# Mutations at the interface of a minibinder with RsfS

The target is the ribosomal silencing factor RsfS from Planctomycetota.

Target sequence: MEYSAHDFAIKAAQIASELNCTDLVVLDLAGRSPATDFFVIGTGTSDRQMRTIADDIAEAGRKMGFGLFGRAGYEQGRWILLDFVTVVVHLFDSEYRQYYDLELLWGDAKKVDWEK

Starting binder sequence: NKLEALERYESMIVDAYLSYSFTDERLEQYIQEFGYLYKKINPDLTKEEAIEIMRERVKEKIKEKLQ

Here is the predicted structure of the unmutated complex.
């Protein structure tokens, strides 16, 4: 079975939600970003929770055919970036989410309904 | 706040580039994205000017992190 990047972005948001990430947003960047097709952005409650979410998303990606191409911020646990090429996941603690407001940079992007 | 968010995003991508086997082509894709975002913040720039500014910033950030 072959999964689309859209399918994987939704799965990533669902994994994050199941592990209590909040303020989850999936952005469709088609026609806007030359680097990726989807962002998944969420707010975590601790560095350990965010690392666990990152690990679980990477494992689901491996099973769905989306290999982890790059990662940053994992050890610090305040802004974790996971690059799966066509999907990029951003996990922030609450303070960093509010301060950096990465979603605002992409305020013209369409939001994907990732629930059900 | 947008300029700081962009600068931090650049730093995160450079960390990924230096830590994992990011290809030069993937880094260039991100430089193009940074140029797109920088032009949105500074609309008087051309697309090409914004990309070149961001390419130079990324090069400097790589040098700083390799020291």

All structures here are generated by a model, and the effects on binding are predicted from them rather than measured.

## The site around target Asp83 and Val85

The first candidate changes arginine 26 to methionine in the binder's second helix. The arginine forms a salt bridge with target Asp83, hydrogen-bonds to the backbone of Ala35 and Val85, and rests against Phe69 and Val85. The mutation is predicted to impair binding. Met26 lies against target Phe69 and Gly70 with none of the polar links, and binder Phe22 loses contact with target Phe69 and Asp83. Hydrophobic contact apparently cannot replace the charged network.

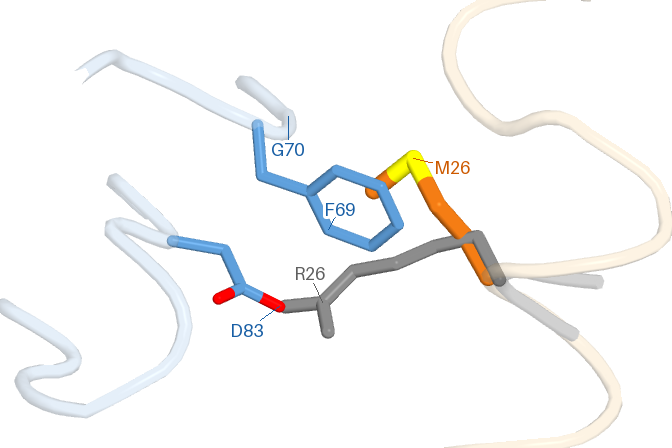
Arginine 26 to methionine near target Phe69, Gly70 and Asp83, with the old binder laid onto the new pose, the old side chain in gray, the new one in orange and target residues in blue. In every panel, a dashed line is a polar contact in that particular model; the text follows the consensus of the predictions, so the two can differ.

The next candidate, again made from the starting design, changes arginine 26 to lysine, putting a different positive group in the site bounded by target Ala35, Asp83 and Val85. Predicted binding is weaker. Lys26 keeps the backbone hydrogen bonds and the Phe69 contact, but loses the salt bridge and the packing against Val85. Its compact amino group probably cannot reach as many partners at once as arginine's broad guanidinium group.

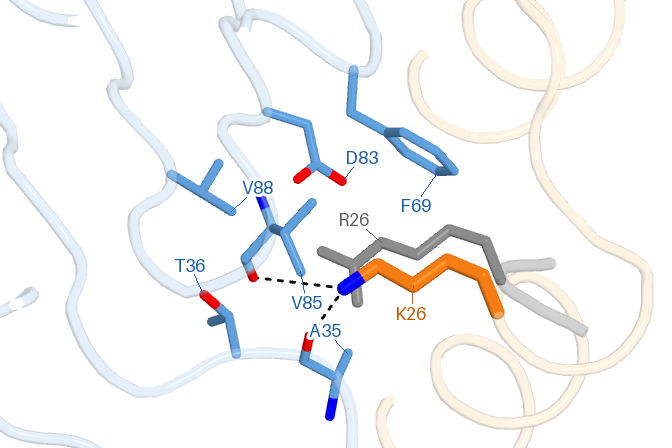
Arginine 26 to lysine, with target Ala35, Phe69, Asp83 and Val85.

Changing arginine 26 to histidine offers the same target aspartate and backbone groups a short, polar ring. This candidate is expected to be a weaker binder than the starting design. His26 touches only target Phe69, likely because it lacks arginine's reach and is mostly uncharged. Methionine, lysine and histidine all give up the Asp83 salt bridge and the Val85 packing, which suggests that these contacts matter. Arg26 stays.

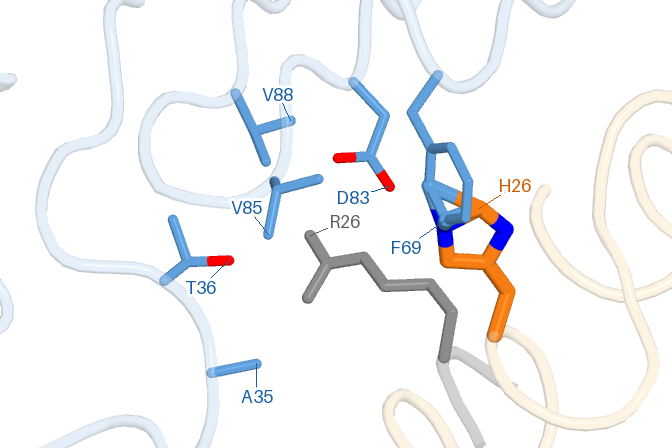
Arginine 26 to histidine, with target Ala35, Phe69, Asp83 and Val85.

## The surface around target Trp106 and Tyr100

Farther along the second helix, a candidate changes leucine 37 to aspartate. The leucine sits against target Leu105 and Trp106. The modelled interaction gets much weaker, and the mutation is dropped. The binder cannot be placed reliably on the target, so its new contacts are unknown. A plausible cause is the cost of pulling a carboxylate out of water and onto a nonpolar surface.

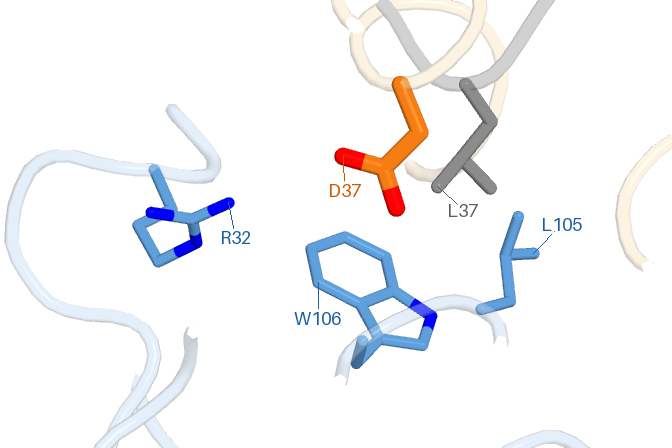
Leucine 37 to aspartate, shown with target Arg32, Leu105 and Trp106.

In the binder's first helix, arginine 8 to tyrosine replaces a side chain that lies along target Trp79 and Tyr100. Predicted binding is essentially unchanged. Tyr8 keeps those contacts and also reaches target Tyr96. This aromatic patch seems to accept a flat ring about as readily as a flat guanidinium group. The starting design, with Arg8, remains the best design so far.

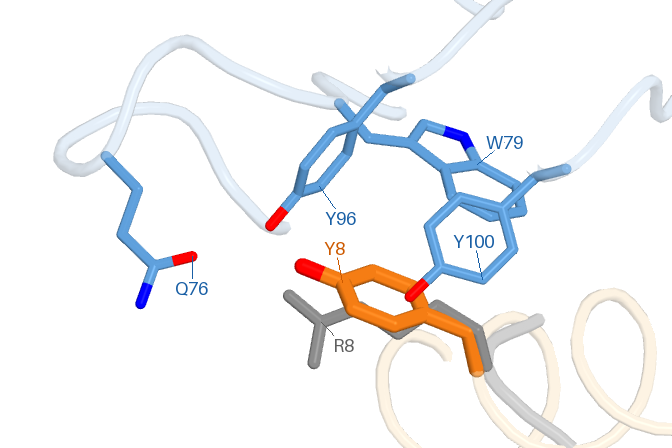
Arginine 8 to tyrosine beside target Trp79, Tyr96 and Tyr100.

## The target loop at Ala35 and the strand from Phe69 to Ala72

Another candidate changes glutamine 29 to aspartate in the second helix, where the glutamine touches target Ala35. The mutation is predicted to improve binding, and it is carried forward in the best design so far. Asp29 still touches only Ala35, so its own contacts do not explain the gain. Elsewhere, binder Met12 meets target Phe92 and Leu102, and binder Ser21 forms a hydrogen bond to the backbone of target Arg71. Binder Tyr20 and Tyr30 lose their contacts with target Arg71 and Ala35, respectively. A small shift in how the binder sits may contribute.

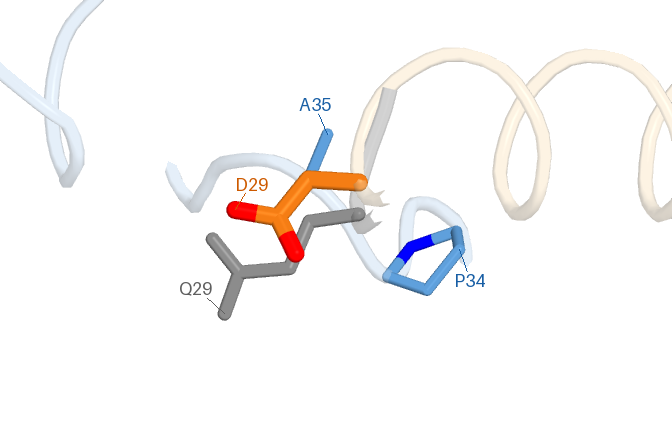
Glutamine 29 to aspartate next to target Pro34 and Ala35.

In the loop between the binder's first and second helices, threonine 23 to asparagine alters a residue that leans on target Phe69. The modelled interaction stays about as strong as in the best design so far, and Thr23 is kept. Asn23 makes the same contact, so either small polar residue appears to serve. Binder Arg8 gains a hydrogen bond to target Tyr99, while binder Met12 parts from target Phe92 and Leu102. That loss brings no evident penalty, which cautions against crediting the Met12 contacts with the previous gain.

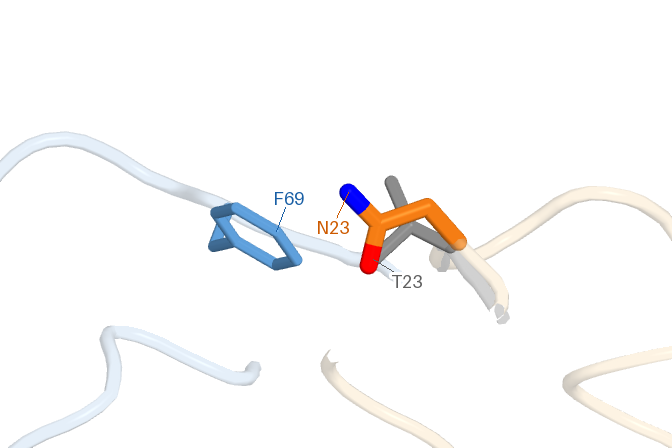
Threonine 23 to asparagine beside target Phe69.

A candidate in the same loop changes serine 21 to tryptophan. The serine hydrogen-bonds to the backbone of target Arg71. This mutation is predicted to diminish binding sharply and is not retained. Trp21 spreads over target Leu68, Gly70 and Arg71, but the hydrogen bond is gone, and contacts shift at binder Arg8, Met12 and Lys40. The bulky ring probably disturbs a close approach to the target strand that serine allows.

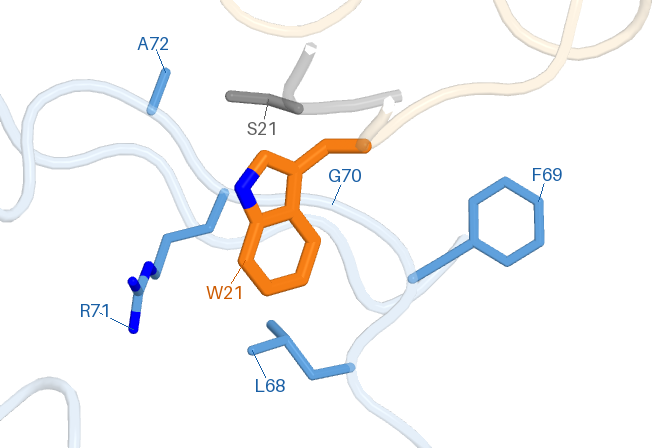
Serine 21 to tryptophan along target residues Leu68 to Ala72.

## The hydrophobic patch at target Leu102, Leu105 and Trp106

Tyrosine 9 to valine changes a first-helix residue that, in the best design so far, nestles against target Leu102 and Leu105. The candidate is expected to be a much weaker binder, so Tyr9 stays. Val9 only grazes target Trp79 and Leu102, and binder Met12 trades target Phe92, Tyr100 and Leu102 for Ala72. Valine is likely too short to fill the space of the aromatic ring, and its branching near the backbone is also less suited to a helix.

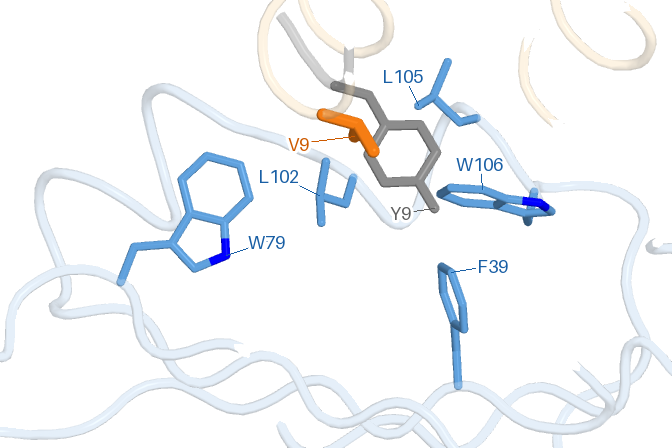
Tyrosine 9 to valine among target Phe39, Trp79, Leu102, Leu105 and Trp106.

The next candidate changes leucine 37 to phenylalanine, bringing an aromatic side chain to the contact with target Leu105 and Trp106. Predicted binding is far weaker, and the leucine is retained. Phe37 touches the same residues, so its partners alone do not account for the drop. The larger, rigid ring may fit this spot poorly, an idea consistent with binder Glu33 losing its packing against target Ser33 one helical turn away.

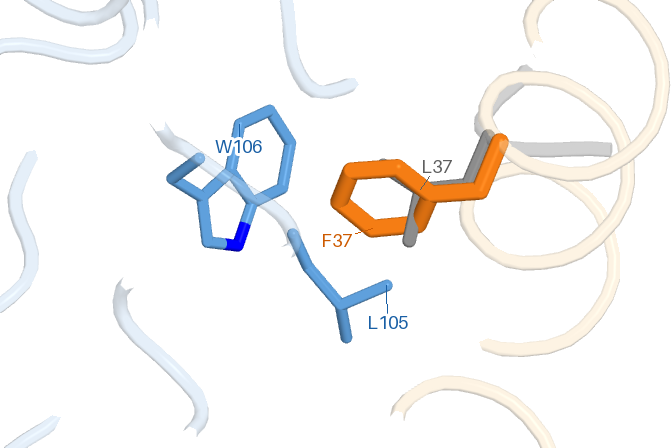
Leucine 37 to phenylalanine against target Leu105 and Trp106.

## Polar contacts at target Ser33 and Arg71

Glutamate 33 to valine alters a second-helix residue that hydrogen-bonds to target Ser33 and lies against Ser33, Pro34, Ala35 and Trp106. The mutation is predicted to impair binding greatly and is set aside. Val33 still meets Pro34, Ala35 and Trp106 but has no contact with Ser33. The position seems to need glutamate's length and polar tip in addition to nonpolar contact.

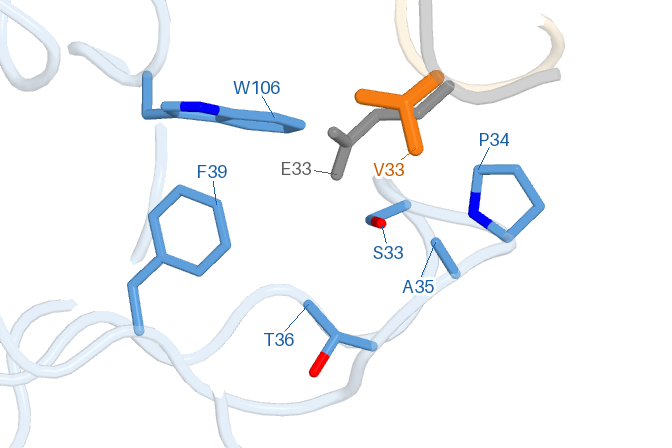
Glutamate 33 to valine, with target Ser33, Pro34, Ala35 and Trp106.

Back in the binder's loop, serine 21 to lysine replaces the hydrogen-bonding partner of the target Arg71 backbone. The modelled interaction gets weaker, and Ser21 stays. Lys21 loses the hydrogen bond and brings its positive charge close to that of Arg71, which probably causes repulsion. Together with the tryptophan result, this points to a preference for a small side chain that preserves the backbone bond.

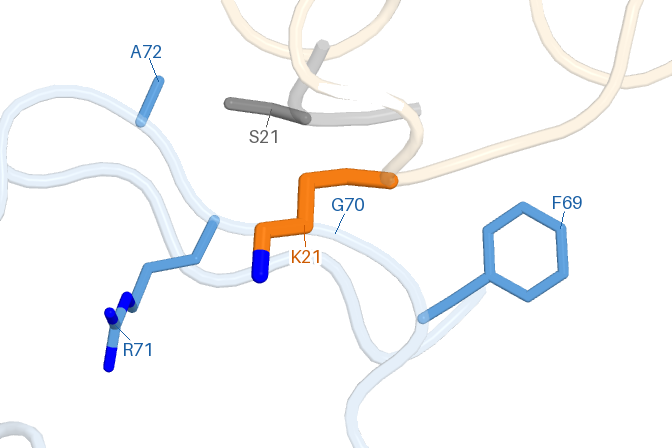
Serine 21 to lysine near target Phe69, Gly70, Arg71 and Ala72.

## Helix contacts around target Leu105 and Trp106

Leucine 37 to isoleucine moves the branch point of the side chain facing target Leu105 and Trp106 without changing its size. This candidate is expected to be a weaker binder than the best design so far, and Leu37 is kept. Ile37 has the same partners, so the contacts give no clear cause. The penalty is smaller than with aspartate or phenylalanine, suggesting that the site prefers a nonpolar side chain of this size and is also sensitive to its shape.

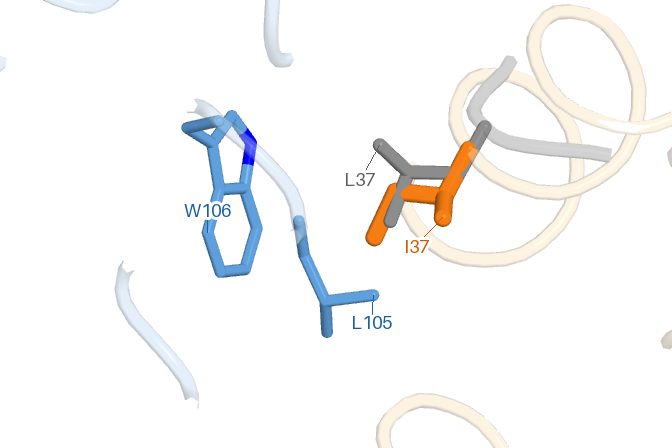
Leucine 37 to isoleucine against target Leu105 and Trp106.

Near the start of the first helix, alanine 5 to tryptophan enlarges a residue that touches target Leu105. Predicted binding is much weaker, and the mutation is discarded. Trp5 contacts target Tyr100, Leu102 and Leu105, while binder Lys2 loses its packing against target Leu104. The added contacts do not explain the loss, but the large ring may crowd the interface and force the helix into a less favorable position.

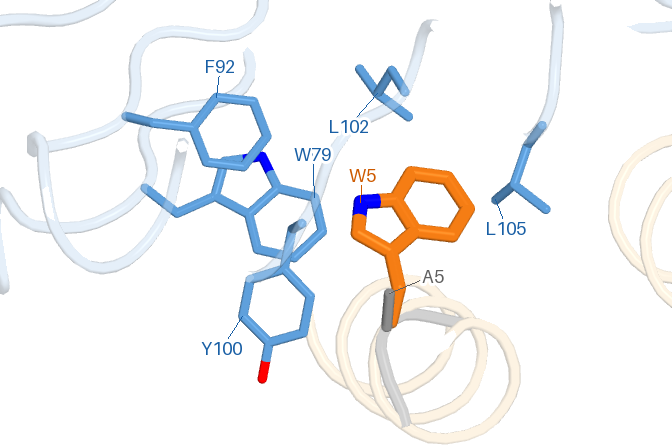
Alanine 5 to tryptophan near target Tyr100, Leu102 and Leu105, with the old binder laid onto the new pose.

Glutamate 33 to arginine reverses the charge of the binder residue that hydrogen-bonds to target Ser33 and rests on Pro34, Ala35 and Trp106. The modelled interaction gets far weaker, so Glu33 remains. Arg33 hydrogen-bonds to target Thr36 and keeps only Ala35 among the former partners. Binder Arg26 loses its hydrogen bonds to the backbone of target Ala35 and Val85, and binder Thr23 leaves target Phe69. New contacts from binder Phe34 and Tyr36 evidently do not compensate. As with valine, losing Ser33 is a likely cause, here compounded by disruption of the Arg26 network.

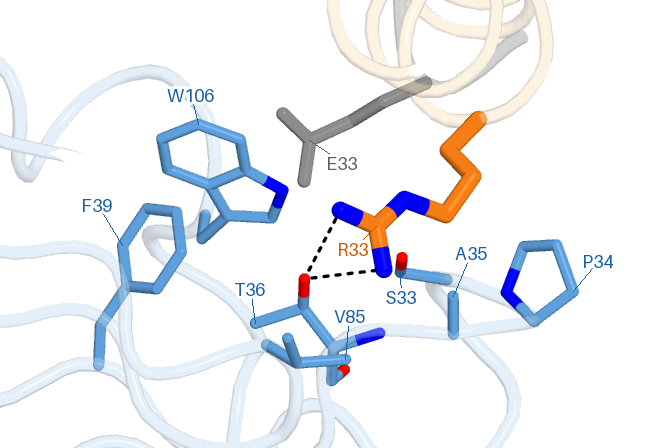
Glutamate 33 to arginine, with target Ser33, Ala35, Thr36, Val85 and Trp106.

Another candidate changes alanine 5 to leucine, extending the first-helix side chain that meets target Leu105. The mutation is predicted to boost binding, and it joins Asp29 in the best design so far. Leu5 keeps Leu105 and also reaches target Asp101 and Leu104, although binder Lys2 again loses its packing against Leu104. Leucine probably covers more nonpolar surface than alanine while avoiding the crowding that tryptophan may cause near target Tyr100 and Leu102.

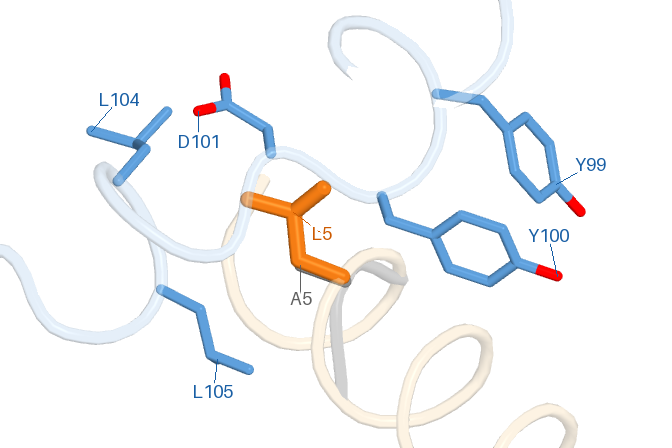
Alanine 5 to leucine beside target Asp101, Leu104 and Leu105.

With Leu5 and Asp29 in place, lysine 2 to serine shortens a first-helix residue that only brushes target Leu104, Leu105 and Gly107. The change is predicted to diminish binding, and Lys2 is kept. Ser2 makes just a glancing contact with Leu105. Binder Leu5 moves from target Leu104 to Tyr100, and binder Glu4 engages target Tyr99 while binder Arg8 loses its packing and backbone hydrogen bond there. Position 2 may therefore act indirectly, by influencing how the first helix sits.

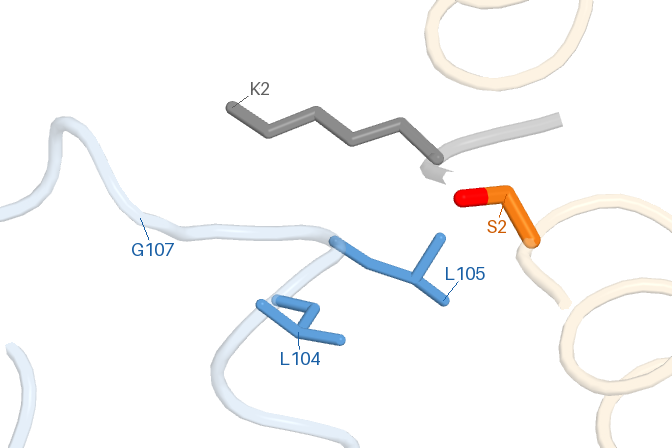
Lysine 2 to serine near target Leu104, Leu105 and Gly107.

## The interface as a whole

The best design overall carries glutamine 29 to aspartate and alanine 5 to leucine. It is expected to be a much stronger binder than the starting design, and its interface is modelled with confidence.

Final binder sequence: NKLELLERYESMIVDAYLSYSFTDERLEDYIQEFGYLYKKINPDLTKEEAIEIMRERVKEKIKEKLQ

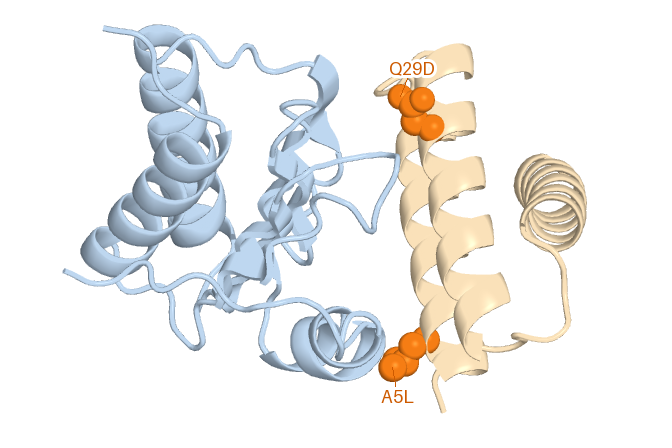
The whole final complex, with the target in pale blue, the binder in pale orange and the side chains that differ from the start as orange spheres.

The predictions favor a binder that covers the target's hydrophobic patch with side chains of closely matched size. Leucine suits position 5, against target Leu104 and Leu105, and position 37, against Leu105 and Trp106. Position 9 favors the large ring of tyrosine, which in the final model meets target Phe39, Leu102 and Leu105. Choices to avoid are tryptophan at 5, valine at 9, and aspartate, phenylalanine or, less severely, isoleucine at 37.

Around this patch, the predictions favor specific polar partners: binder Arg26 for target Asp83 and the backbone of Ala35 and Val85, binder Glu33 for target Ser33, and binder Ser21 for the backbone of target Arg71. Even lysine falls short at 26, while valine or arginine at 33 and tryptophan or lysine at 21 are disfavored. Aspartate is preferred to glutamine at 29, and lysine to serine at 2, though their direct contacts do not show why. Positions 8 and 23 allow some latitude, accepting tyrosine and asparagine, respectively, with little change in predicted binding.